The target is a plasmid stabilization protein from Polaribacter.

Target sequence: MIIKWTDLAYDSFEDEIDFIINKWNKKEALKFSVLVQGFLILLEENPYLGKMSSYKGFRQFVLSTQTKIWYKIDEKMEIIYISFFWNNKKHPTNLIKYLK

Starting antibody Fv, numbered sequentially along each chain: VH: QVQLVQSGAEVKKPGSSVKVSCKASGGSLRYDTISWVRQAPGQGLEWMGRIIPVYGTANYAQKFQGRVTITADKSTSTAYMELSSLRSEDTAVYYCARSGGGGGNPMLEAMMDVWGQGTAVTVSS VL: DIQMTQSPSSLSASVGDRVTITCRASQSVRKWVSWYQQKPGKAPKLLIYAAGYLQSGVPSRFSGSGSGTDFTLTITSLQPEDFATYYCQQSSRGLSTFGQGTKVEIK

Predicted starting complex, target first:
């Protein structure tokens, strides 16, 4: 399957990078980006690796103690859409907005 | 150490095609992005397109759409760029460059940190 | 295609000078801008990625900043080896564009 990113995925990825730089440093932000890349490689071969959620076909995968990646599979088009990155320290109301 | 080695210089006539190779050593092409960039004499860098070998699909700059074909052979760790209907203004040095982020990771894909030595292509009648 | 406009096209500077090069995108490219140095007869060298991240092995006198449409490369104390041409590059959604380049010459 081909992997594509939504606009929200790009924006939330940038948010996660900024969070990590502020909390730790640029080196840790690069490590996080490499971790994301490792997951994308696994996902390409194993599209159902993430846990099915209760939200409209969204799947989730725990990337780290603070961050989950949420994605959807378009079976018909054979596309995996990276939907957004979620930081556990954000208010839950924001998560519901992303899932609309 | 990852290295990219390109095929040798070529002299071509207008209307013909050129196919430049870019062989990677010390790594797999499957999870990388391979880009092609050219530079005409005295001019700046011009992005032509890229391939993500794991998908086997390529994206091209609009200027080259229809004239360029970028492919990869994962078994030989080699990428190829073919430019057809050559004109004198296609005279340039052609570079390949490698980055991570073959799954669309924007941070790693922007890190073109390994470049080939360049292939001079001269188009003259 | 997104256009990247560099300014200035060329500049003359002395060793020790502070040099600032700007790049403007025709539409937002978020943080996905890289900067490259190129010397005559050689392939480009990555300096900065993701607007402000210094590539390993690049001297700390190089820095980058910006997001959205406006980006800056700064050299805080120009050295003899820094006389070269500099390019910005945007990368977004599998497409890319270079700026036209900025030639930094010895005064």
């Amino acid at each position: 399957m081909i992997i594509k990113w939504t606009d929200l995925a790009y924006d939330s990825f940038e948010d996660e990078i900024d969070f990590i730089i502020n909390k730790w440093n640029k080196k840790e932000a690069l490590k996080f980006s490499v971790l994301v890349q490792g997951f994308l490689i696994l996902l390409e071969e194993n599209p159902y690796l993430g846990k099915m959620s209760s939200y409209k076909g969204f799947r989730q995968f725990v990337l780290s103690t603070q961050t989950k990646i949420w994605y959807k599979i378009d079976e018909k088009m054979e596309i995996i859409y990276i939907s957004f990155f979620w930081n556990n320290k954000k208010h839950p109301t924001n998560l519901i907005k992303y899932l609309k | 150490q990852v290295q990219l080695v390109q095929s040798g210089a070529e002299v071509k006539k207008p209307g013909s095609s050129v196919k430049v190779s870019c062989k990677a050593s010390g790594g797999s092409l499957r999870y990388d992005t391979i880009s092609w960039v050219r530079q005409a004499p005295g001019q700046g860098l011009e992005w032509m397109g890229r391939i993500i070998p794991v998908y086997g699909t390529a994206n091209y700059a609009q200027k080259f759409q229809g004239r360029v074909t970028i492919t990869a052979d994962k078994s030989t760790s080699t990428a190829y760029m073919e430019l057809s209907s050559l004109r004198s203004e296609d005279t340039a040095v052609y570079y390949c460059a490698r980055s991570g982020g073959g799954g669309g990771n924007p941070m790693l894909e922007a890190m073109m940190d390994v470049w080939g030595q360049g292939t001079a292509v001269t188009v003259s009648s | 295609d997104i256009q990247m406009t560099q300014s200035p096209s060329s500049l003359s500077a002395s060793v020790g000078d502070r040099v600032t090069i700007t790049c403007r995108a025709s539409q937002s490219v978020r943080k996905w801008v890289s900067w490259y140095q190129q010397k005559p007869g050689k392939a480009p060298k990555l300096l900065i990625y993701a607007a402000g991240y210094l590539q390993s092995g690049v001297p700390s006198r190089f820095s980058g900043s910006g997001s959205g449409t406006d980006f800056t490369l700064t050299i805080t104390s120009l050295q003899p080896e820094d006389f070269a041409t500099y390019y910005c590059q945007q990368s977004s959604r599998g497409l890319s564009t270079f700026g036209q380049g900025t030639k930094v010459e010895i005064k």

All structures here are computed, and each change in binding reflects how a model rates the variant's interface, not a measurement.

## Candidate 1

What does VH Ser99Gly + Gly102Asn do in CDR-H3? Ser99 has no stable contact with the target, and Gly102 only grazes target Gln37.

The candidate scores below the starting design, which remains the running best. VH Asn102 packs on Gln37, but VH Met107 loses target Phe13. Changing where the glycines fall may alter the loop's preferred shape.

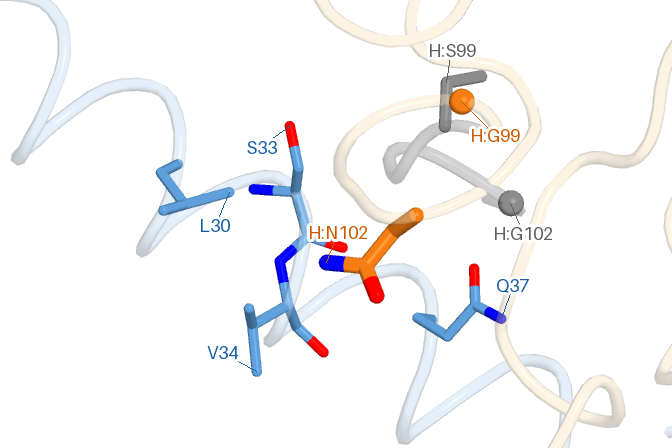
VH Ser99Gly + Gly102Asn near target Leu30, Ser33, Val34 and Gln37, with old side chains gray, new ones orange and the target blue. Dashes in these pictures mark polar contacts in a single prediction; the discussion ignores those that don't recur across predictions.

## Candidate 2

How does VH Tyr31Val + Gly104Ala fare? Tyr31, in CDR-H1, packs on target Ile41 and hydrogen-bonds to Glu45, while Gly104, in CDR-H3, brushes target Trp5 and Tyr10.

The pair is predicted to be neutral and is not kept. VH Ala104 packs on Trp5 and Tyr10, but VH Val31 gives up the tyrosine's contacts. The pose shifts, trading CDR-H3 hydrogen bonds for CDR-H2 contacts, so gains and losses may cancel.

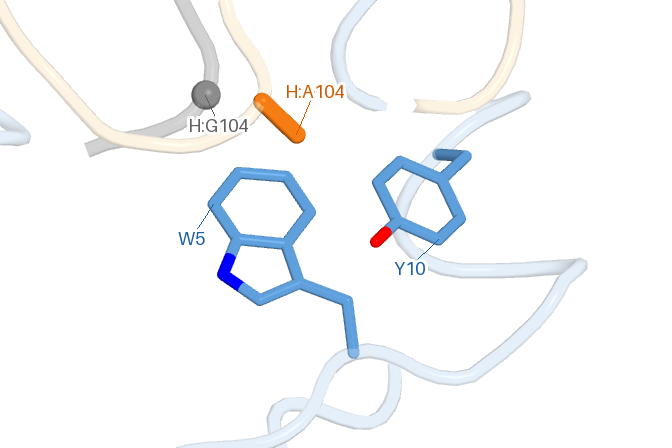
VH Gly104Ala beside target Trp5 and Tyr10.

## Candidate 3

What about VH Tyr31Phe + Leu108Thr? The first replacement removes Tyr31's hydroxyl, and the second changes a CDR-H3 leucine lying against target Ser33, Val34 and Gln37.

Predicted affinity falls. VH Phe31 keeps target Ile41 without bonding to Glu45, and VH Thr108 hardly reaches the target. Since the previous candidate tolerates losing that bond, the lost leucine packing is the likelier cause.

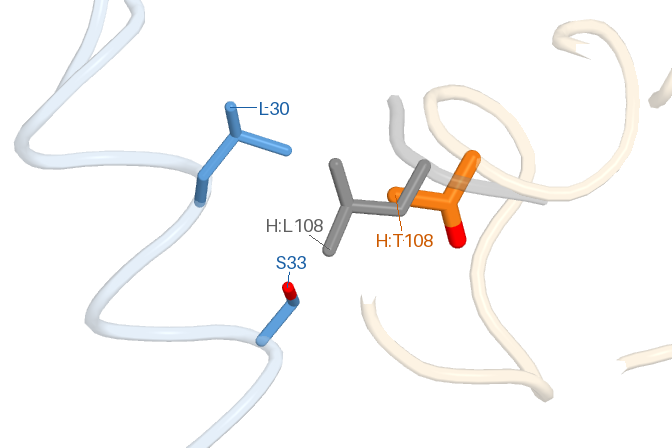
VH Leu108Thr beside target Leu30 and Ser33.

## Candidate 4

How does the interface respond to VH Met107Ile + VL Arg93Tyr? Met107, in CDR-H3, rests on target Phe13, Leu30 and Ser33. Arg93, in CDR-L3, forms a salt bridge with target Asp7 and packs on Tyr10.

The result is a predicted loss. VH Ile107 exchanges Leu30 for target Ile17, and VL Tyr93 keeps Tyr10 but offers Asp7 only a hydrogen bond. Either the missing charge or isoleucine's branched shape could be responsible.

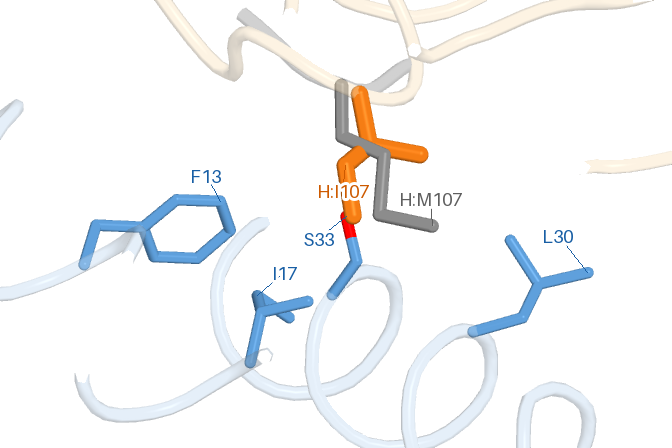
VH Met107Ile among target Phe13, Ile17, Leu30 and Ser33.

## Candidate 5

What happens with VH Gly100Pro + Met107Ile? This pairs the same methionine replacement with one at a CDR-H3 glycine that has no lasting target contact.

It scores below the running best. VH Ile107 touches target Ile17 and Leu30 but loses Phe13 and Ser33, while VH Pro106 leaves target Trp5 and Tyr10. Proline's restricted backbone and isoleucine's branching may both distort the loop.

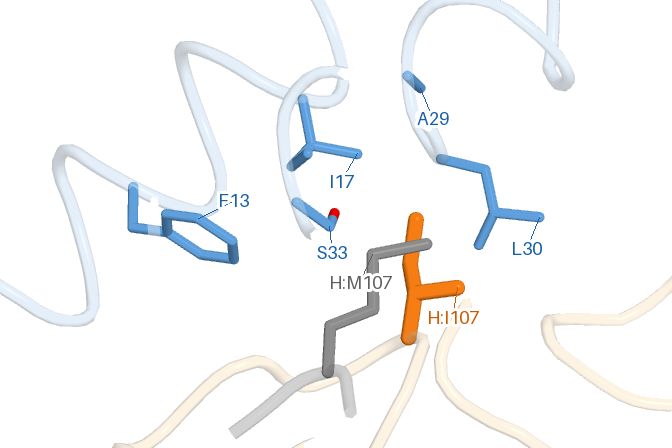
VH Met107Ile with target Phe13, Ile17, Ala29, Leu30 and Ser33.

## Candidate 6

Where does VH Tyr31Arg + Val54Ile lead? Tyr31 contacts target Ile41 and Glu45, and Val54, in CDR-H2, leans on target Glu44.

The prediction is essentially unchanged, so neither replacement is kept. VH Arg31 packs on Ile41 without pairing with Glu45, and VH Ile54 still meets Glu44. Arginine's long aliphatic stem seems able to stand in for the ring.

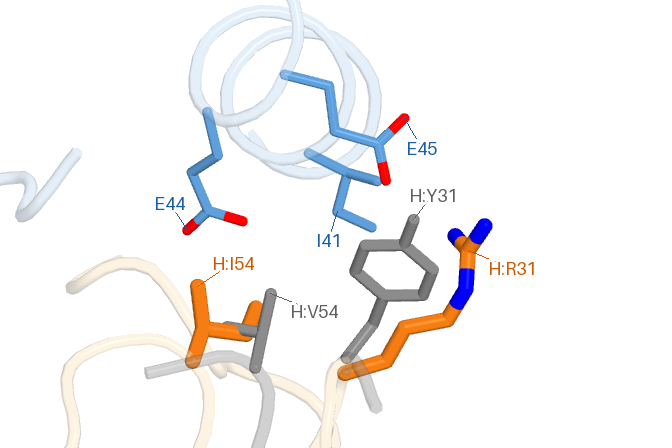
VH Tyr31Arg + Val54Ile near target Ile41, Glu44 and Glu45.

## Candidate 7

What follows from VH Gly103Ser + Pro106Leu in CDR-H3? Gly103 makes a backbone hydrogen bond to target Trp5, and Pro106 nestles against target Trp5, Tyr10 and Phe13.

A large predicted loss follows. The pose shifts, with VH Ser103 moving to target Ser33 and Gln37, and VH Leu106 to Glu14. Proline probably both fits the aromatic cluster and shapes the loop, though the serine may share the blame.

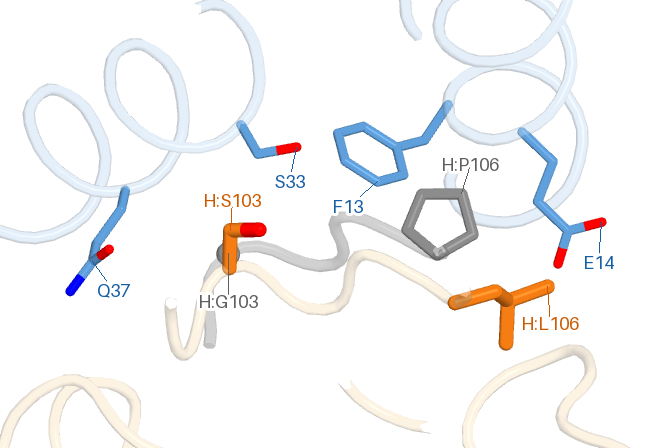
VH Gly103Ser + Pro106Leu with target Phe13, Glu14, Ser33 and Gln37.

## Candidate 8

How does VH Leu108Asn + VL Arg30Val compare? Leu108 covers target Ser33, Val34 and Gln37, while Arg30, in CDR-L1, forms a salt bridge with target Asp11.

It scores far below the running best. The model finds no reliable binding arrangement, so new contacts cannot be read. Removing hydrophobic packing and a charge pair together may leave too little to position the antibody.

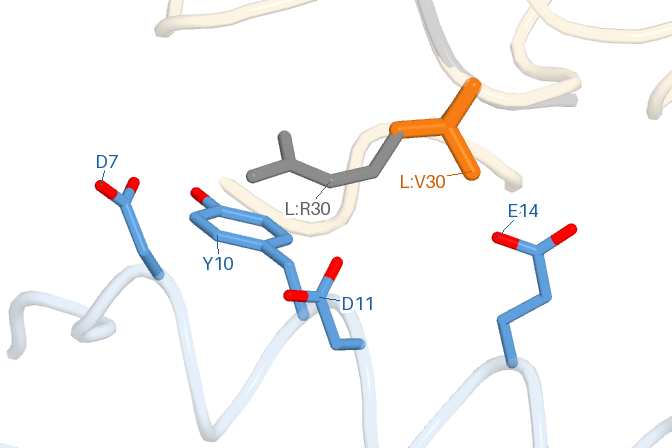
VL Arg30Val, overlaid on the earlier pose, near target Asp7, Tyr10, Asp11 and Glu14.

## Candidate 9

What comes of VH Gly103Phe + VL Gly52Tyr? Both glycines make backbone hydrogen bonds, Gly103 to target Trp5 and Gly52, in CDR-L2, to target Lys26.

Predicted affinity rises, and this becomes the running best. VH Phe103 keeps the Trp5 bond and packs on target Ile3, Leu40, Ile41 and Glu44. VL Tyr52 trades its bond for packing on target Ile21 and Lys26, and VH Asn105 gains a hydrogen bond to target Gln37. Covering hydrophobic surface plausibly helps, though the rings' contributions cannot be separated.

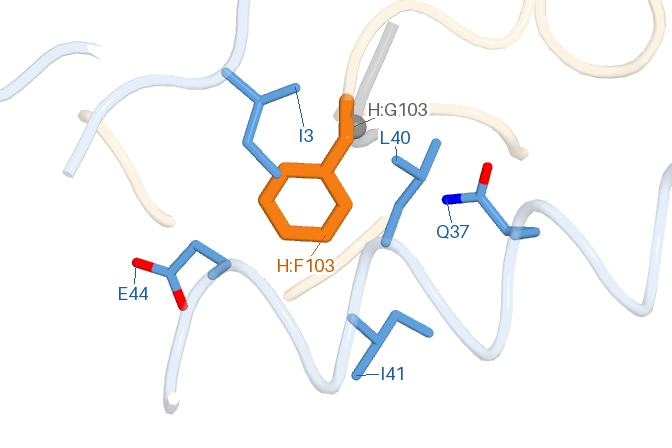
VH Gly103Phe among target Ile3, Gln37, Leu40, Ile41 and Glu44.

## Candidate 10

What is the effect of VH Phe103Glu + Met107Ile? Phe103 occupies the patch around target Ile3 and Leu40, and Met107 lies on target Phe13, Leu30 and Ser33.

The pair is predicted to be strongly deleterious. The pose shifts, VH Glu103 makes only glancing contacts, and VH Ile107 packs on target Ile17 alone. A negative charge probably suits neither the hydrophobic patch nor nearby target Glu44, and isoleucine may add to the cost.

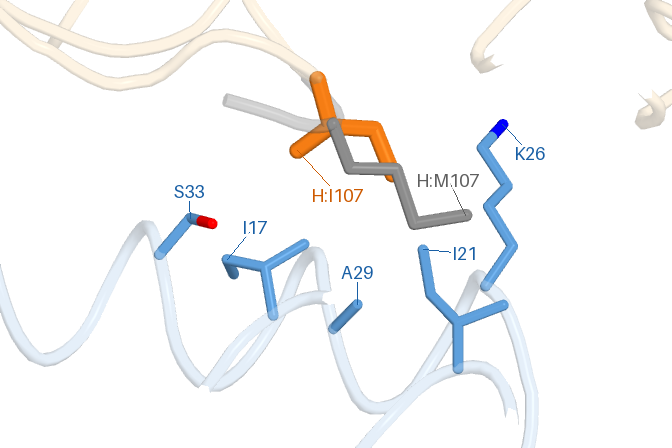
VH Met107Ile with target Ile17, Ile21, Lys26, Ala29 and Ser33.

## Candidate 11

What does swapping residue types in VH Tyr31Arg + VL Arg30Tyr do? Tyr31 contacts target Ile41 and Glu45, while Arg30 pairs with target Asp11 and packs on Glu14.

It brings a predicted gain, and both replacements carry forward. VH Arg31 keeps Ile41 and this time forms a salt bridge with Glu45. VL Tyr30 lies along target Glu14, Ile17 and Asp18, hydrogen-bonding to Asp18 and the Glu14 backbone. Its broad fit to the helix may outweigh the lost Asp11 bridge, with the new charge pair perhaps helping.

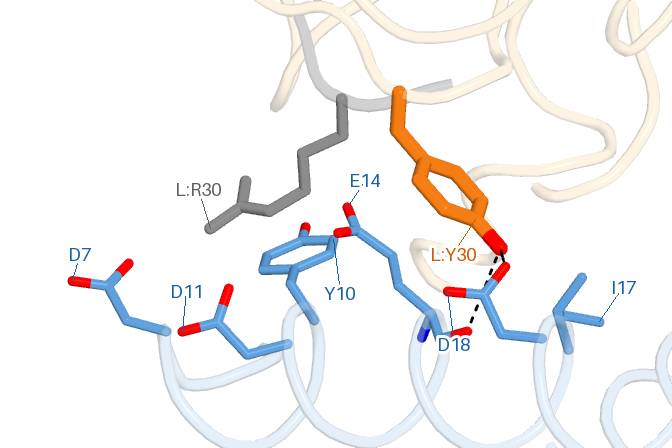
VL Arg30Tyr with target Asp7, Tyr10, Asp11, Glu14, Ile17 and Asp18.

## Candidate 12

How does VH Phe103Asn + Met111Lys perform? Phe103 packs on target Ile3, Leu40, Ile41 and Glu44, whereas Met111, later in CDR-H3, has no consistent contact.

It scores level with the running best and is set aside. VH Asn103 retains target Ile3, Leu40 and the Trp5 bond, adding hydrogen bonds to Gln37 and Glu44. VH Lys111 makes no stable contact. Polar bonds at the patch's rim seem to make up for reduced packing.

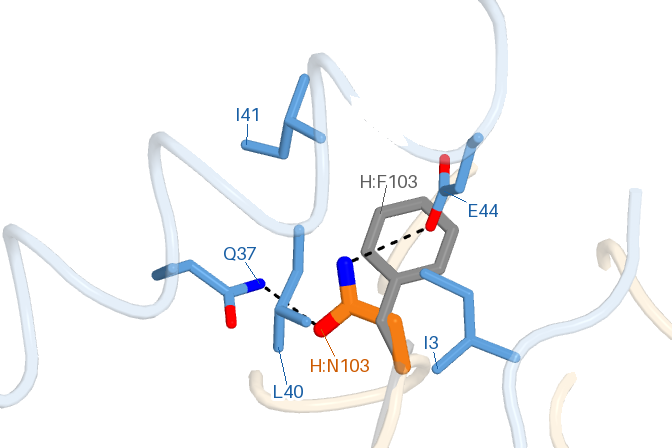
VH Phe103Asn among target Ile3, Gln37, Leu40, Ile41 and Glu44.

## Candidate 13

What changes with VH Met107Leu + VL Tyr52Asn? Met107 now packs on target Leu30 and Ser33, and Tyr52 on target Ile21 and Lys26.

The candidate scores above the running best and takes its place. VH Leu107 keeps the same partners, VL Asn52 restores the backbone bond to Lys26, and VL Arg93 gains a salt bridge with target Glu14. Leucine may fill the site with less flexibility than methionine, but neither replacement is tested alone.

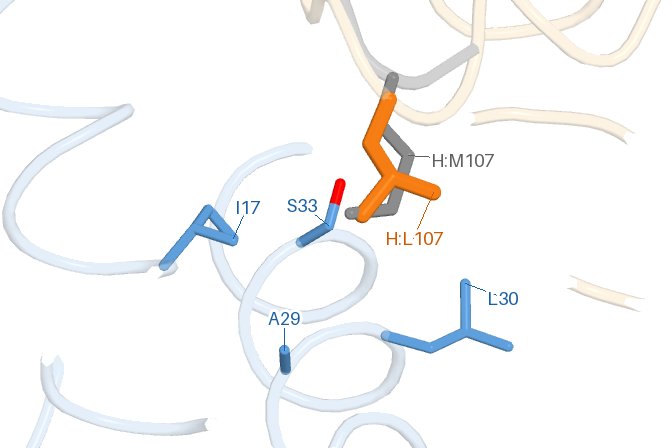
VH Met107Leu near target Ile17, Ala29, Leu30 and Ser33.

## Candidate 14

And VL Tyr30His + Asn52Phe? Tyr30 packs and hydrogen-bonds along target Glu14, Ile17 and Asp18, and Asn52 holds the backbone bond to target Lys26.

No clear change is predicted, and the running best stays. VL His30 reproduces the tyrosine's contacts, while VL Phe52 exchanges the bond for packing on target Ile21 and Lys26. Either polar ring apparently serves at VL 30, and VL 52 seems fairly tolerant.

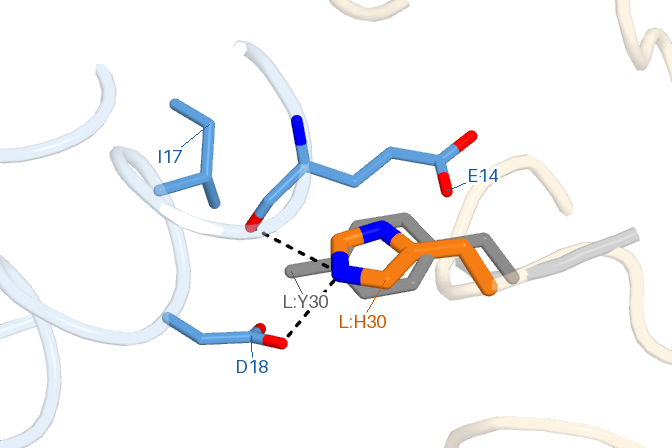
VL Tyr30His beside target Glu14, Ile17 and Asp18.

## Candidate 15

How does CDR-H3 take VH Gly101Asp + Gly104Ala? Gly101 skims target Gln37, and Gly104 lightly touches target Trp5 and Tyr10.

The pair is predicted to be deleterious. VH Asp101 packs on Gln37, but VH Asn105 loses its hydrogen bond there, and VH Ala104 adds little. Since the alanine appears earlier in a neutral pair, the aspartate is the likelier cause, perhaps by disturbing that bond.

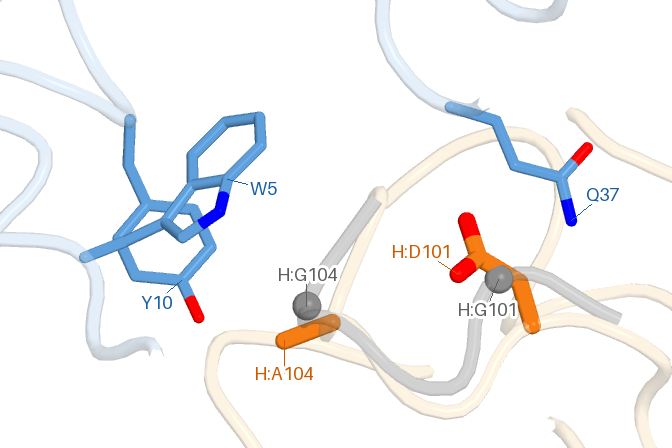
VH Gly101Asp + Gly104Ala near target Trp5, Tyr10 and Gln37.

## Candidate 16

What results from VH Gly102Leu + VL Tyr53Gly? Gly102 only brushes target Gln37. Tyr53, in CDR-L2, packs on target Lys26 and Leu30 and hydrogen-bonds to the Lys26 backbone.

Predicted affinity falls sharply. VL Gly53 scarcely touches Lys26, and although VH Leu102 makes a backbone bond to Gln37, VH Asn105 loses a bond to target Ser33. Stripping away the tyrosine is probably costly, and the loop may also need its glycine.

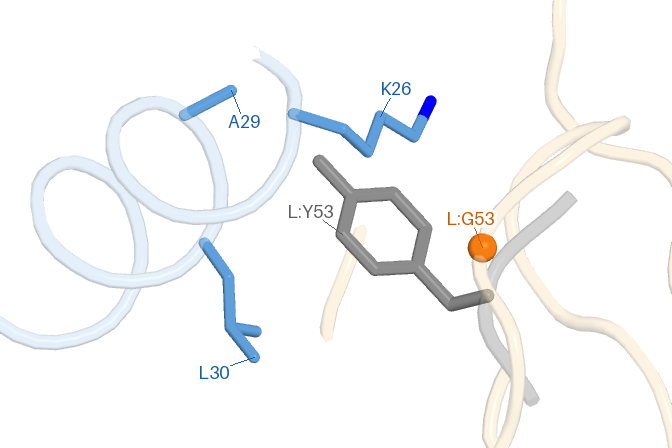
VL Tyr53Gly beside target Lys26, Ala29 and Leu30.

## Candidate 17

How does VH Phe103Val + VL Lys31Ser turn out? Phe103 spans target Ile3, Leu40, Ile41 and Glu44, and Lys31, in CDR-L1, packs on target Ile21.

The outcome is a large predicted loss. VH Val103 keeps only target Leu40 and the Trp5 bond, VL Ser31 leaves Ile21, and nearby binder residues lose hydrogen bonds. Valine offers neither phenylalanine's reach nor asparagine's polar group, which may explain the drop along with the missing lysine.

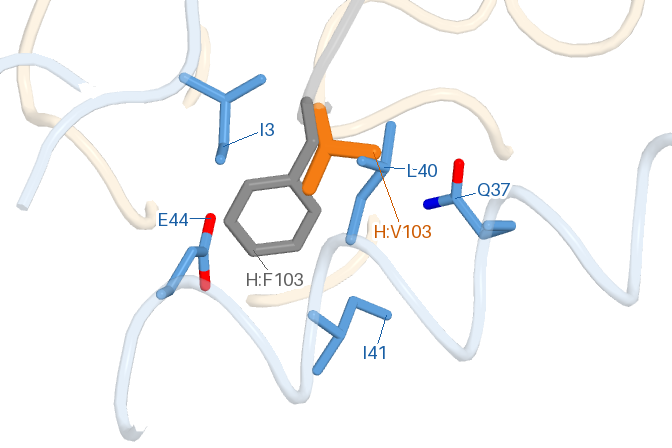
VH Phe103Val among target Ile3, Gln37, Leu40, Ile41 and Glu44.

## What the target wants

The best design overall is candidate 13, which scores far above the start and has a confidently predicted interface. It carries VH Tyr31Arg + Gly103Phe + Met107Leu and VL Arg30Tyr + Gly52Asn.

Final sequence: VH: QVQLVQSGAEVKKPGSSVKVSCKASGGSLRRDTISWVRQAPGQGLEWMGRIIPVYGTANYAQKFQGRVTITADKSTSTAYMELSSLRSEDTAVYYCARSGGGFGNPLLEAMMDVWGQGTAVTVSS VL: DIQMTQSPSSLSASVGDRVTITCRASQSVYKWVSWYQQKPGKAPKLLIYAANYLQSGVPSRFSGSGSGTDFTLTITSLQPEDFATYYCQQSSRGLSTFGQGTKVEIK

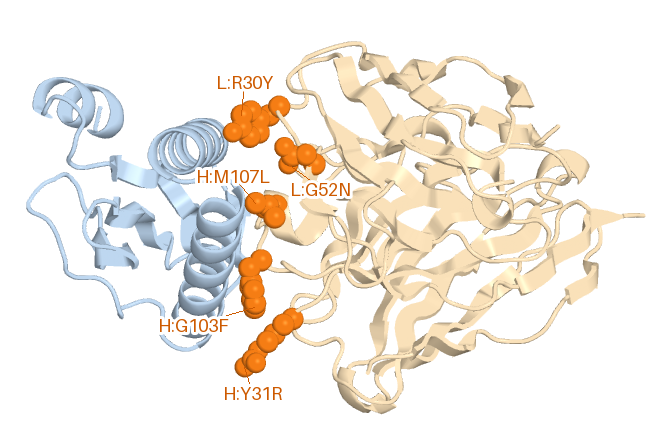
The final complex, with the target pale blue, the binder pale orange and side chains that differ from the start as orange spheres.

Because replacements come in pairs, preferences at single positions are inferences. In CDR-H3, the predictions favor a VH 103 residue that reaches target Ile3 and Leu40 while keeping the Trp5 backbone bond: phenylalanine, or asparagine with its added hydrogen bonds. They also favor VH Pro106 on the target's aromatic cluster, VH Asn105 bonding to target Ser33 and Gln37, and leucines at VH 107 and 108 along that helix.

Around this core, they favor a polar ring at VL 30 against target Glu14, Ile17 and Asp18, VL Lys31 on target Ile21, and VL Tyr53 on target Lys26 and Leu30. Arginines suit the acidic edges, with VL Arg93 facing target Asp7, Asp11 and Glu14, and VH Arg31, a more tolerant position, facing target Glu45.

The predictions argue against replacing the glycines at VH 100 to 102, placing glutamate, serine or valine at VH 103, using isoleucine at VH 107, and putting small polar residues at VH 108.